User: A phenylalanine sits in a loop of ribosomal protein S8 from Candidatus Nanohaloarchaea, and a nanobody is modelled against it. What kind of evidence is there on this pair?

Target, possibly one domain of the protein: MTNDTTASALNAIDNALKAGKQEAHLSPTSTTVRDTLLKLQEHTYIKVFEEVEDGRGDQFRVHLEDASINRIKPVKPNFFVGSDEYQKWEKRHLPARGFGDLIVTTPQGIMTHEEAREQNLGGRLLGYVY

Starting nanobody: EVQLVESGGGLVQAGGSLRLSCAASGFTFSKNILYWYRQAPGKEREWVAAIGTGGGTKYADSVKGRFTISRDNSKNTVYLQMNSLKPEDTAVYYCNVLLRTSGGELVPYWGQGTQVTVSS

Modelled complex:
Amino acid sequence: MTNDTTASALNAIDNALKAGKQEAHLSPTSTTVRDTLLKLQEHTYIKVFEEVEDGRGDQFRVHLEDASINRIKPVKPNFFVGSDEYQKWEKRHLPARGFGDLIVTTPQGIMTHEEAREQNLGGRLLGYVY
Amino acid sequence: EVQLVESGGGLVQAGGSLRLSCAASGFTFSKNILYWYRQAPGKEREWVAAIGTGGGTKYADSVKGRFTISRDNSKNTVYLQMNSLKPEDTAVYYCNVLLRTSGGELVPYWGQGTQVTVSS
């Protein structure tokens, strides 16, 4: 098993939430983690995060006090999901029909499963949030 | 002592409106995401809407543009304004919160529900 910076980032957020912490610290940074955080922000799961330069690969600081997340988890392995197959994974990971989001990496970038479905894109499942 | 008590359901004609309320107690209301679900006879319970701690809202596709979730943290109350009601909206509507136990697990809490019946 090689490094999975994105899985580690999602777990770090979830662990910080379970511990009642005010922030999650995610290192090292990557474009995928940044794009995932931007998507979470766009969908109002988090309000703000900062990239903090430390000279060694930097880190993201995610403010959790105003976050609206009950659970956020990676899905491993990163299964490919066809554009018509999202319902199976929705039922498996999300608590109710139509609620929560699967996070998918697609040829057009990081998306929720609903965004990917609307664009008729398949992708690899990174995780879920609700 | 977590309690969620829904009210405001009733019988309404298609095209009409209702406003549901859910009074909450026994947890820190302002720090938690609140949800509305519904369950029609013979069907699975389905999610309707959510409102986050910062006020962000999300809606099921079947209700977008017709339903509005809101919250009043001073009254520990979450609301569902339902407009342009259709017979398909007939269901028992439930208020819900997910709370963490001391062990970190999420546990759902539900109200008793309020019946909404939309006649043609």

Reply: All structures and binding effects here are computed, not measured. That residue is the target's Phe99. Numbering runs sequentially along each chain, without an antibody scheme.

User: In the first step, binder Arg100 in CDR3 lies against target Lys18, hydrogen-bonds to the Asn70 backbone and sits near the like-charged Arg71. Would R100H make the binder better?

Reply: Probably not; it looks worse. No reliable pose emerges. Histidine may be too short to reach that backbone, a loss that could outweigh any relief from repulsion.

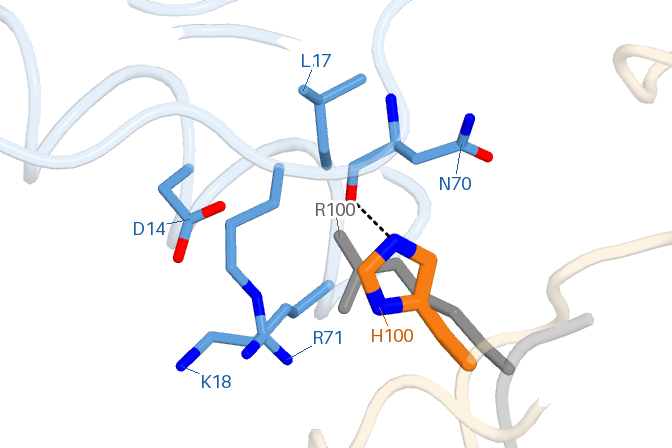
R100H near target Lys18, Asn70 and Arg71, with the old side chain gray, the new one orange and target residues blue. These views use one predicted model apiece and draw its polar contacts as dashes; the text counts only contacts that most of the models share.

User: Binder Leu98, also in CDR3, rests on target Asn70 and Tyr130. Does L98V confer improved recognition?

Reply: No, predicted recognition worsens, and the pose becomes uncertain. Valine is shorter and branches earlier, so it may leave this space underfilled.

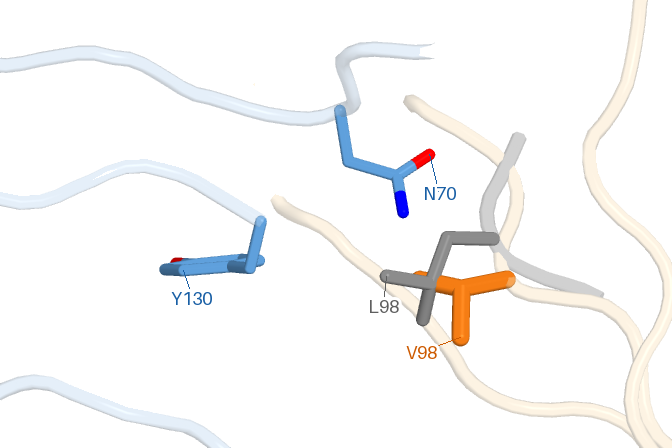
L98V with target Asn70 and Tyr130.

User: Assess whether L98R, at that same leucine, damages binding.

Reply: It does; predicted binding suffers, again without a trustworthy pose. Length alone seems insufficient, and a charge is probably costly in this packed spot.

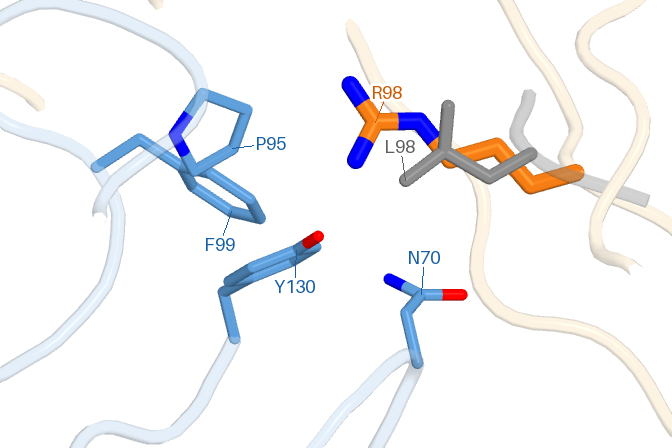
L98R with target Asn70, Pro95, Phe99 and Tyr130.

User: Binder Thr53 in CDR2 hydrogen-bonds to the target's Ala67 backbone and, through its own backbone, to Ser68. Assuming T53S were built, would it beat the running best?

Reply: Probably not; they'd be about even. Serine only grazes target Glu65, Ala67 and Ser68. Binder Lys58 loses its hydrogen bond to target Tyr45, and binder Asp61 nears the like-charged target Glu114. The threonine's bonds appear dispensable, but it stays.

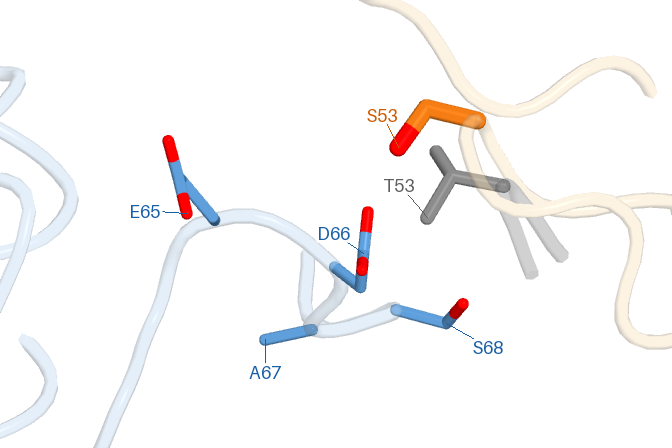
T53S with target Glu65, Asp66, Ala67 and Ser68.

User: Quick question: does L98F, replacing the leucine on target Asn70 and Tyr130, improve binding?

Reply: No, predicted binding stays about the same. The ring keeps Asn70 and trades Tyr130 for Pro95, while binder Thr53 loses its bond to target Ser68. A large, nonpolar side chain seems sufficient here. The starting design remains the running best.

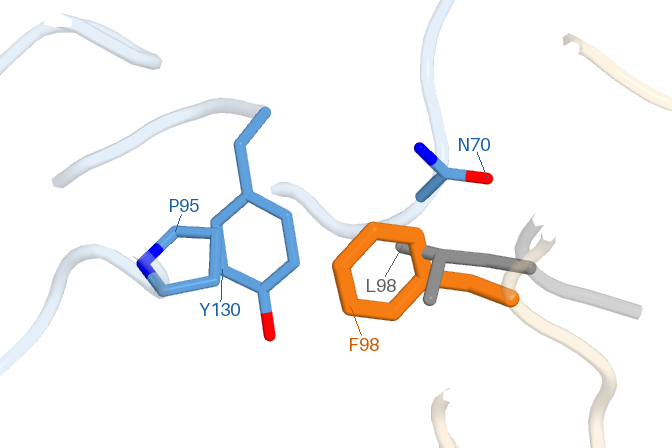
L98F with target Asn70, Pro95 and Tyr130.

User: Binder Tyr35 in CDR1 hydrogen-bonds to target Asn70 and leans on Phe99. Report the expected outcome of Y35M.

Reply: Likely improved, and it becomes the running best. Methionine keeps Phe99 but gives up the Asn70 bond. Binder Lys58 gains a bond to the target's His43 backbone, binder Leu106 reaches target Tyr130, and the Thr53 bond to Ser68 goes. A flexible, nonpolar side chain may let the surfaces settle together more easily.

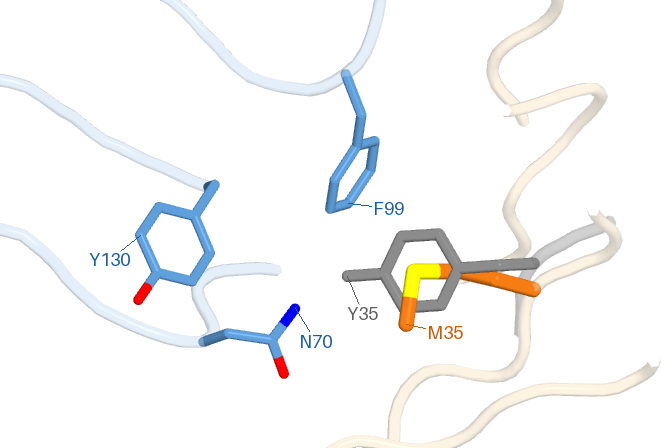
Y35M with target Asn70, Phe99 and Tyr130.

User: Binder Gly52 in CDR2 only brushes target Ser68. Would G52Y make the binder better?

Reply: Probably, yes, and it joins Y35M in the running best. Tyrosine lies against target Tyr45 and Ser68, apparently filling space that glycine leaves empty. Binder Trp47 gains target Ala96, binder Ala50 meets target Phe99, and Thr53 recovers its Ser68 bond, though Lys58 lets go of His43.

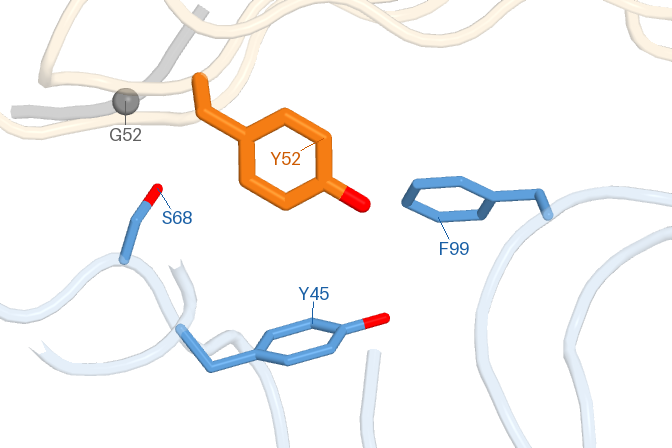
G52Y with target Tyr45, Ser68 and Phe99.

User: With binder Tyr52 now on target Tyr45 and Ser68, does Y52W confer improved recognition?

Reply: No, predicted recognition worsens. Yet tryptophan keeps both contacts, adds target Phe99 and bonds to the Ser68 backbone. Binder Lys58 also gains a bond to the target's Gly98 backbone and a salt bridge with Glu114. These contacts don't explain the decline.

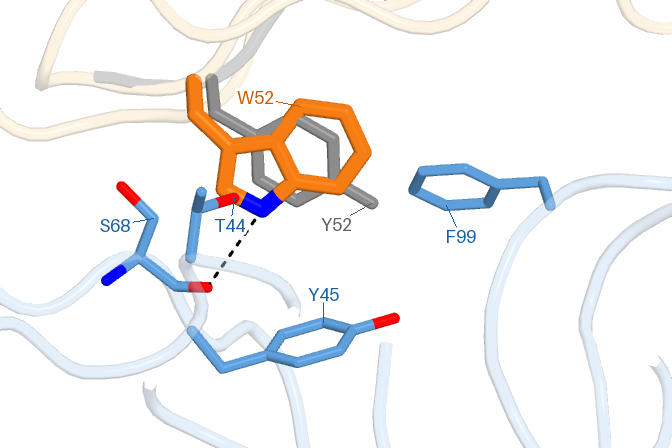
Y52W with target Thr44, Tyr45, Ser68 and Phe99.

User: Binder Gly103 in CDR3 has no lasting contact with the target. Assess whether G103S damages binding.

Reply: It doesn't; predicted binding is stable. Serine makes no lasting contact either, which probably explains the indifference. Glycine stays.

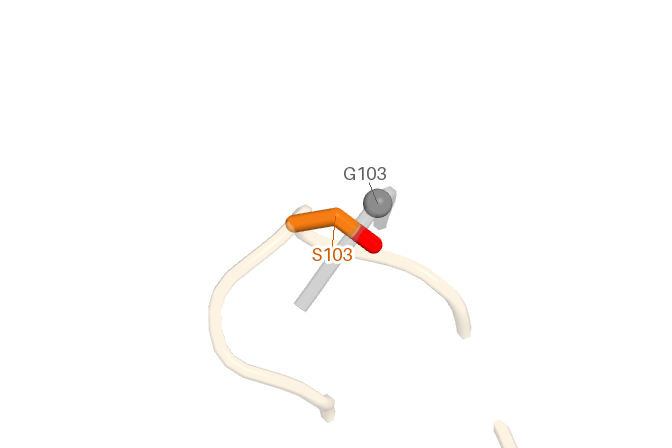
G103S, with no target residue close enough to draw.

User: Back to binder Tyr52, against target Tyr45 and Ser68. Assuming Y52P were built, would it beat the running best?

Reply: Probably not; it would fall far short. Proline touches only Ser68, and the contacts that Trp47, Ala50 and Thr53 gained with tyrosine vanish, although binder Lys58 picks up target His43 and Thr44. Proline lacks the ring's reach and may also distort CDR2.

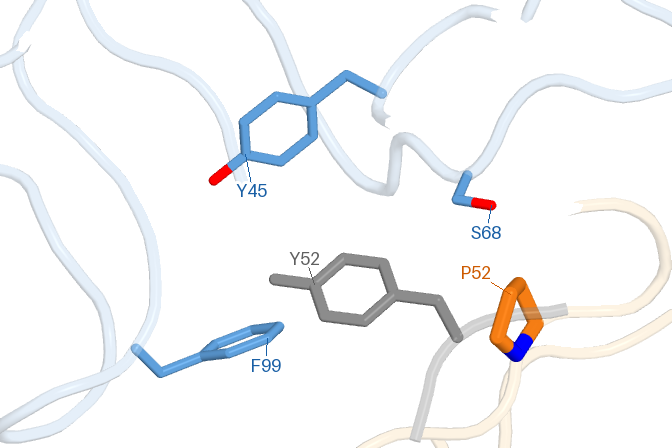
Y52P with target Tyr45, Ser68 and Phe99.

User: Binder Lys58 in CDR2 forms a salt bridge with target Asp101. Quick question: does K58H improve binding?

Reply: No, it is predicted to bind far worse. Histidine just skims target His43 and Thr44, and binder Tyr52 adds a contact with target Phe99. Shorter and mostly uncharged, histidine loses the salt bridge, suggesting that this position needs reach, positive charge or both.

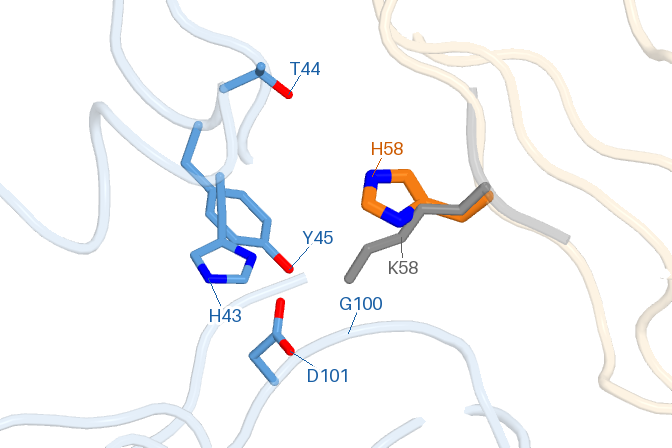
K58H with target His43, Thr44, Tyr45 and Asp101.

User: Binder Leu106 in CDR3 nestles against target Asn70, Arg71 and Tyr130. Report the expected outcome of L106R.

Reply: Likely severely impaired, with no dependable pose. The substitution probably disrupts close packing while bringing positive charge toward target Arg71 and Lys18.

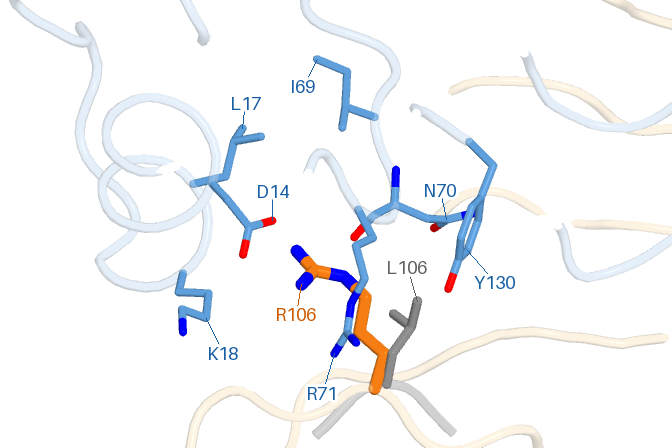
L106R with target Lys18, Asn70, Arg71 and Tyr130.

User: Would Y52F, removing the hydroxyl from the tyrosine on target Tyr45 and Ser68, make the binder better?

Reply: Probably not; it looks far worse, and the model cannot place the binder with confidence. The hydroxyl seems to matter, but it shows no hydrogen bond to the target, so the contacts leave the reason open.

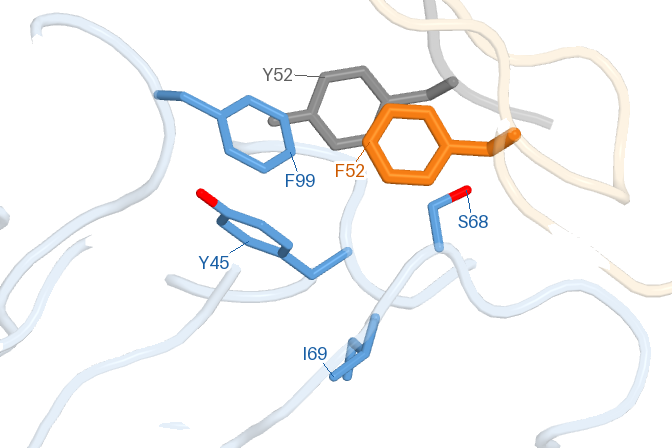
Y52F with target Tyr45, Ser68, Ile69 and Phe99.

User: Binder Ile33 in CDR1 currently rests on target Ser68. Does I33F confer improved recognition?

Reply: No, predicted recognition worsens sharply. The ring lies on target Asn70 and Phe99 instead. Binder Tyr52 shifts from target Tyr45 to Phe99, Thr53 leaves Ser68, and Lys58 picks up His43 and Tyr45. A rigid ring may be too bulky here.

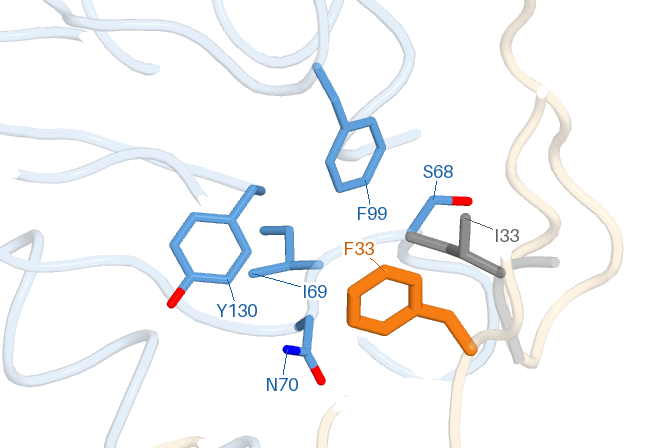
I33F with target Ser68, Asn70 and Phe99.

User: Binder Leu98 still touches target Asn70 and Tyr130. Assess whether L98R damages binding now that Met35 and Tyr52 are present.

Reply: It does; predicted binding suffers badly. Arginine contacts only target Pro95. Binder Trp47 loses Ala96, Tyr52 trades Tyr45 for Ile69, and Thr53 loses its Ser68 bond, while Ile33 gains Asn70 and Lys58 gains His43. Phenylalanine also gives up Tyr130 without harm in the earlier background, so charge is the likelier problem.

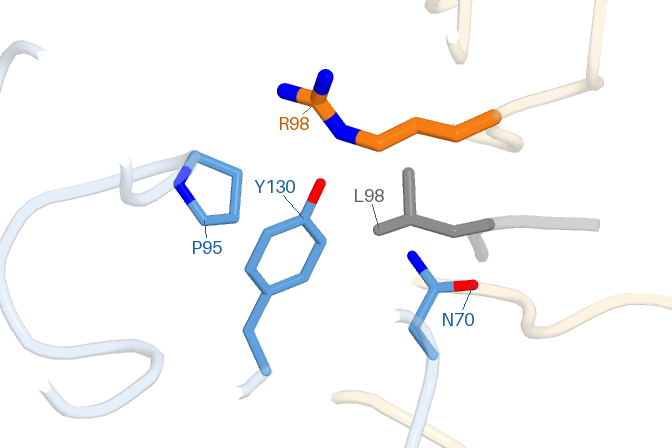
L98R with target Asn70, Pro95 and Tyr130.

User: Consider binder Ile33 on target Ser68 again. Assuming I33L were built, would it beat the running best?

Reply: Most likely, yes, and it is carried forward. Leucine meets target Asn70 and Phe99. Binder Tyr52 moves from Tyr45 to Ile69 and Phe99, Thr53 leaves Ser68, and binder Glu44 forms a salt bridge with target Arg97. Phenylalanine reaches the same two residues, so leucine's advantage may lie in doing so with less bulk.

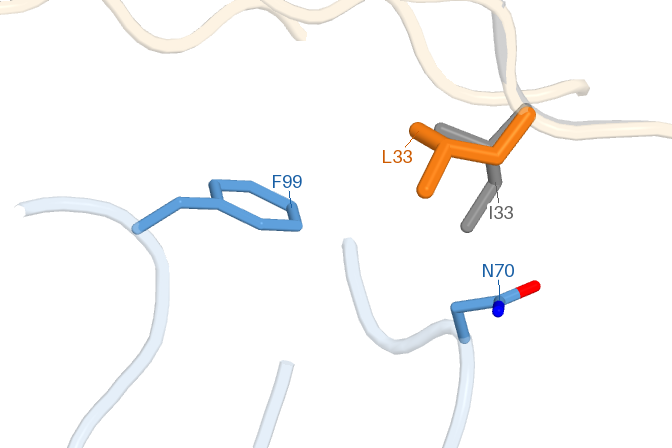
I33L with target Asn70 and Phe99, the old binder laid onto the new pose.

User: Binder Gly104 in CDR3 makes only glancing contact with target Arg71. Quick question: does G104D improve binding?

Reply: Yes, predicted binding goes up, and the substitution is kept. Aspartate forms salt bridges with target Lys18, Arg71 and Lys73, lies against Lys18, and bonds to Arg71 through its own backbone. Binder Arg100 regains its bond to the Asn70 backbone, while the Glu44 salt bridge disappears. Pairing with this basic cluster probably outweighs repulsion from nearby target Asp14.

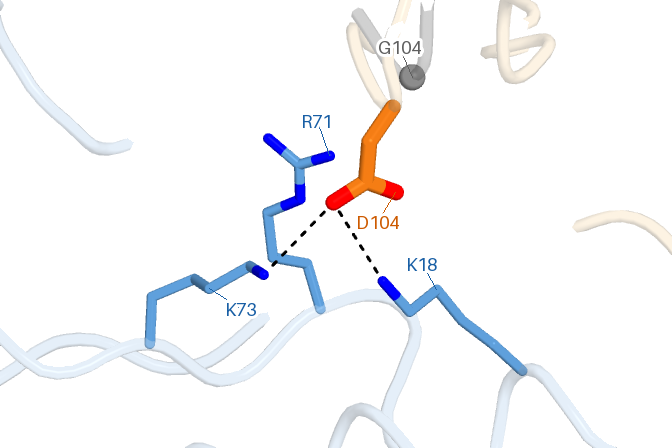
G104D with target Lys18, Arg71 and Lys73.

User: Which design comes out best overall, and what does this target want from a binder?

Reply: The design combining I33L, Y35M, G52Y and G104D has a confidently modelled interface and is predicted to bind far better than the start.

Final nanobody: EVQLVESGGGLVQAGGSLRLSCAASGFTFSKNLLMWYRQAPGKEREWVAAIYTGGGTKYADSVKGRFTISRDNSKNTVYLQMNSLKPEDTAVYYCNVLLRTSGDELVPYWGQGTQVTVSS

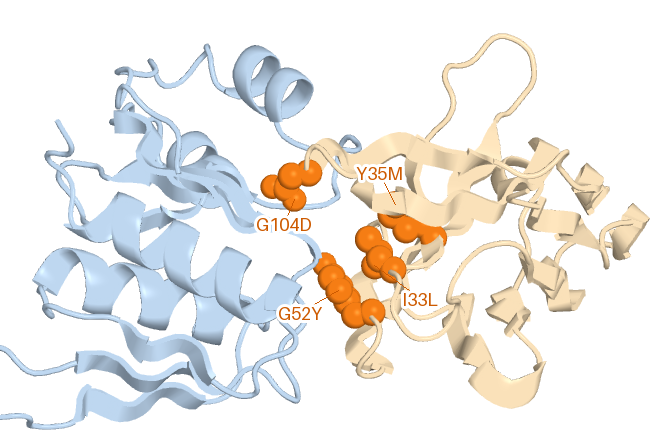
The final complex, with the target pale blue, the binder pale orange and side chains that differ from the start as orange spheres.

The predictions favor a largely nonpolar cradle for target Phe99, made of binder Leu33, Met35, Trp47, Ala50 and Tyr52, with Tyr37 and Trp47 covering target Ala96. Positions 33 and 35 do best with moderately sized, nonaromatic side chains, while 52 prefers tyrosine to every alternative tried. Leucine suits 106, against target Arg71 and Tyr130. Position 98 accepts leucine or phenylalanine, though its direct contacts fade in the final model.

Around that core, they favor aspartate at 104 facing the target's basic cluster, arginine at 100 reaching the Asn70 backbone, and lysine at 58, which ends up beside target His43, Thr44 and Tyr45. Serine is tolerated at 53 and 103 without predicted benefit. The choices to avoid are arginine at 98 or 106, valine at 98, histidine at 58 or 100, phenylalanine at 33, and even close aromatic substitutes for Tyr52.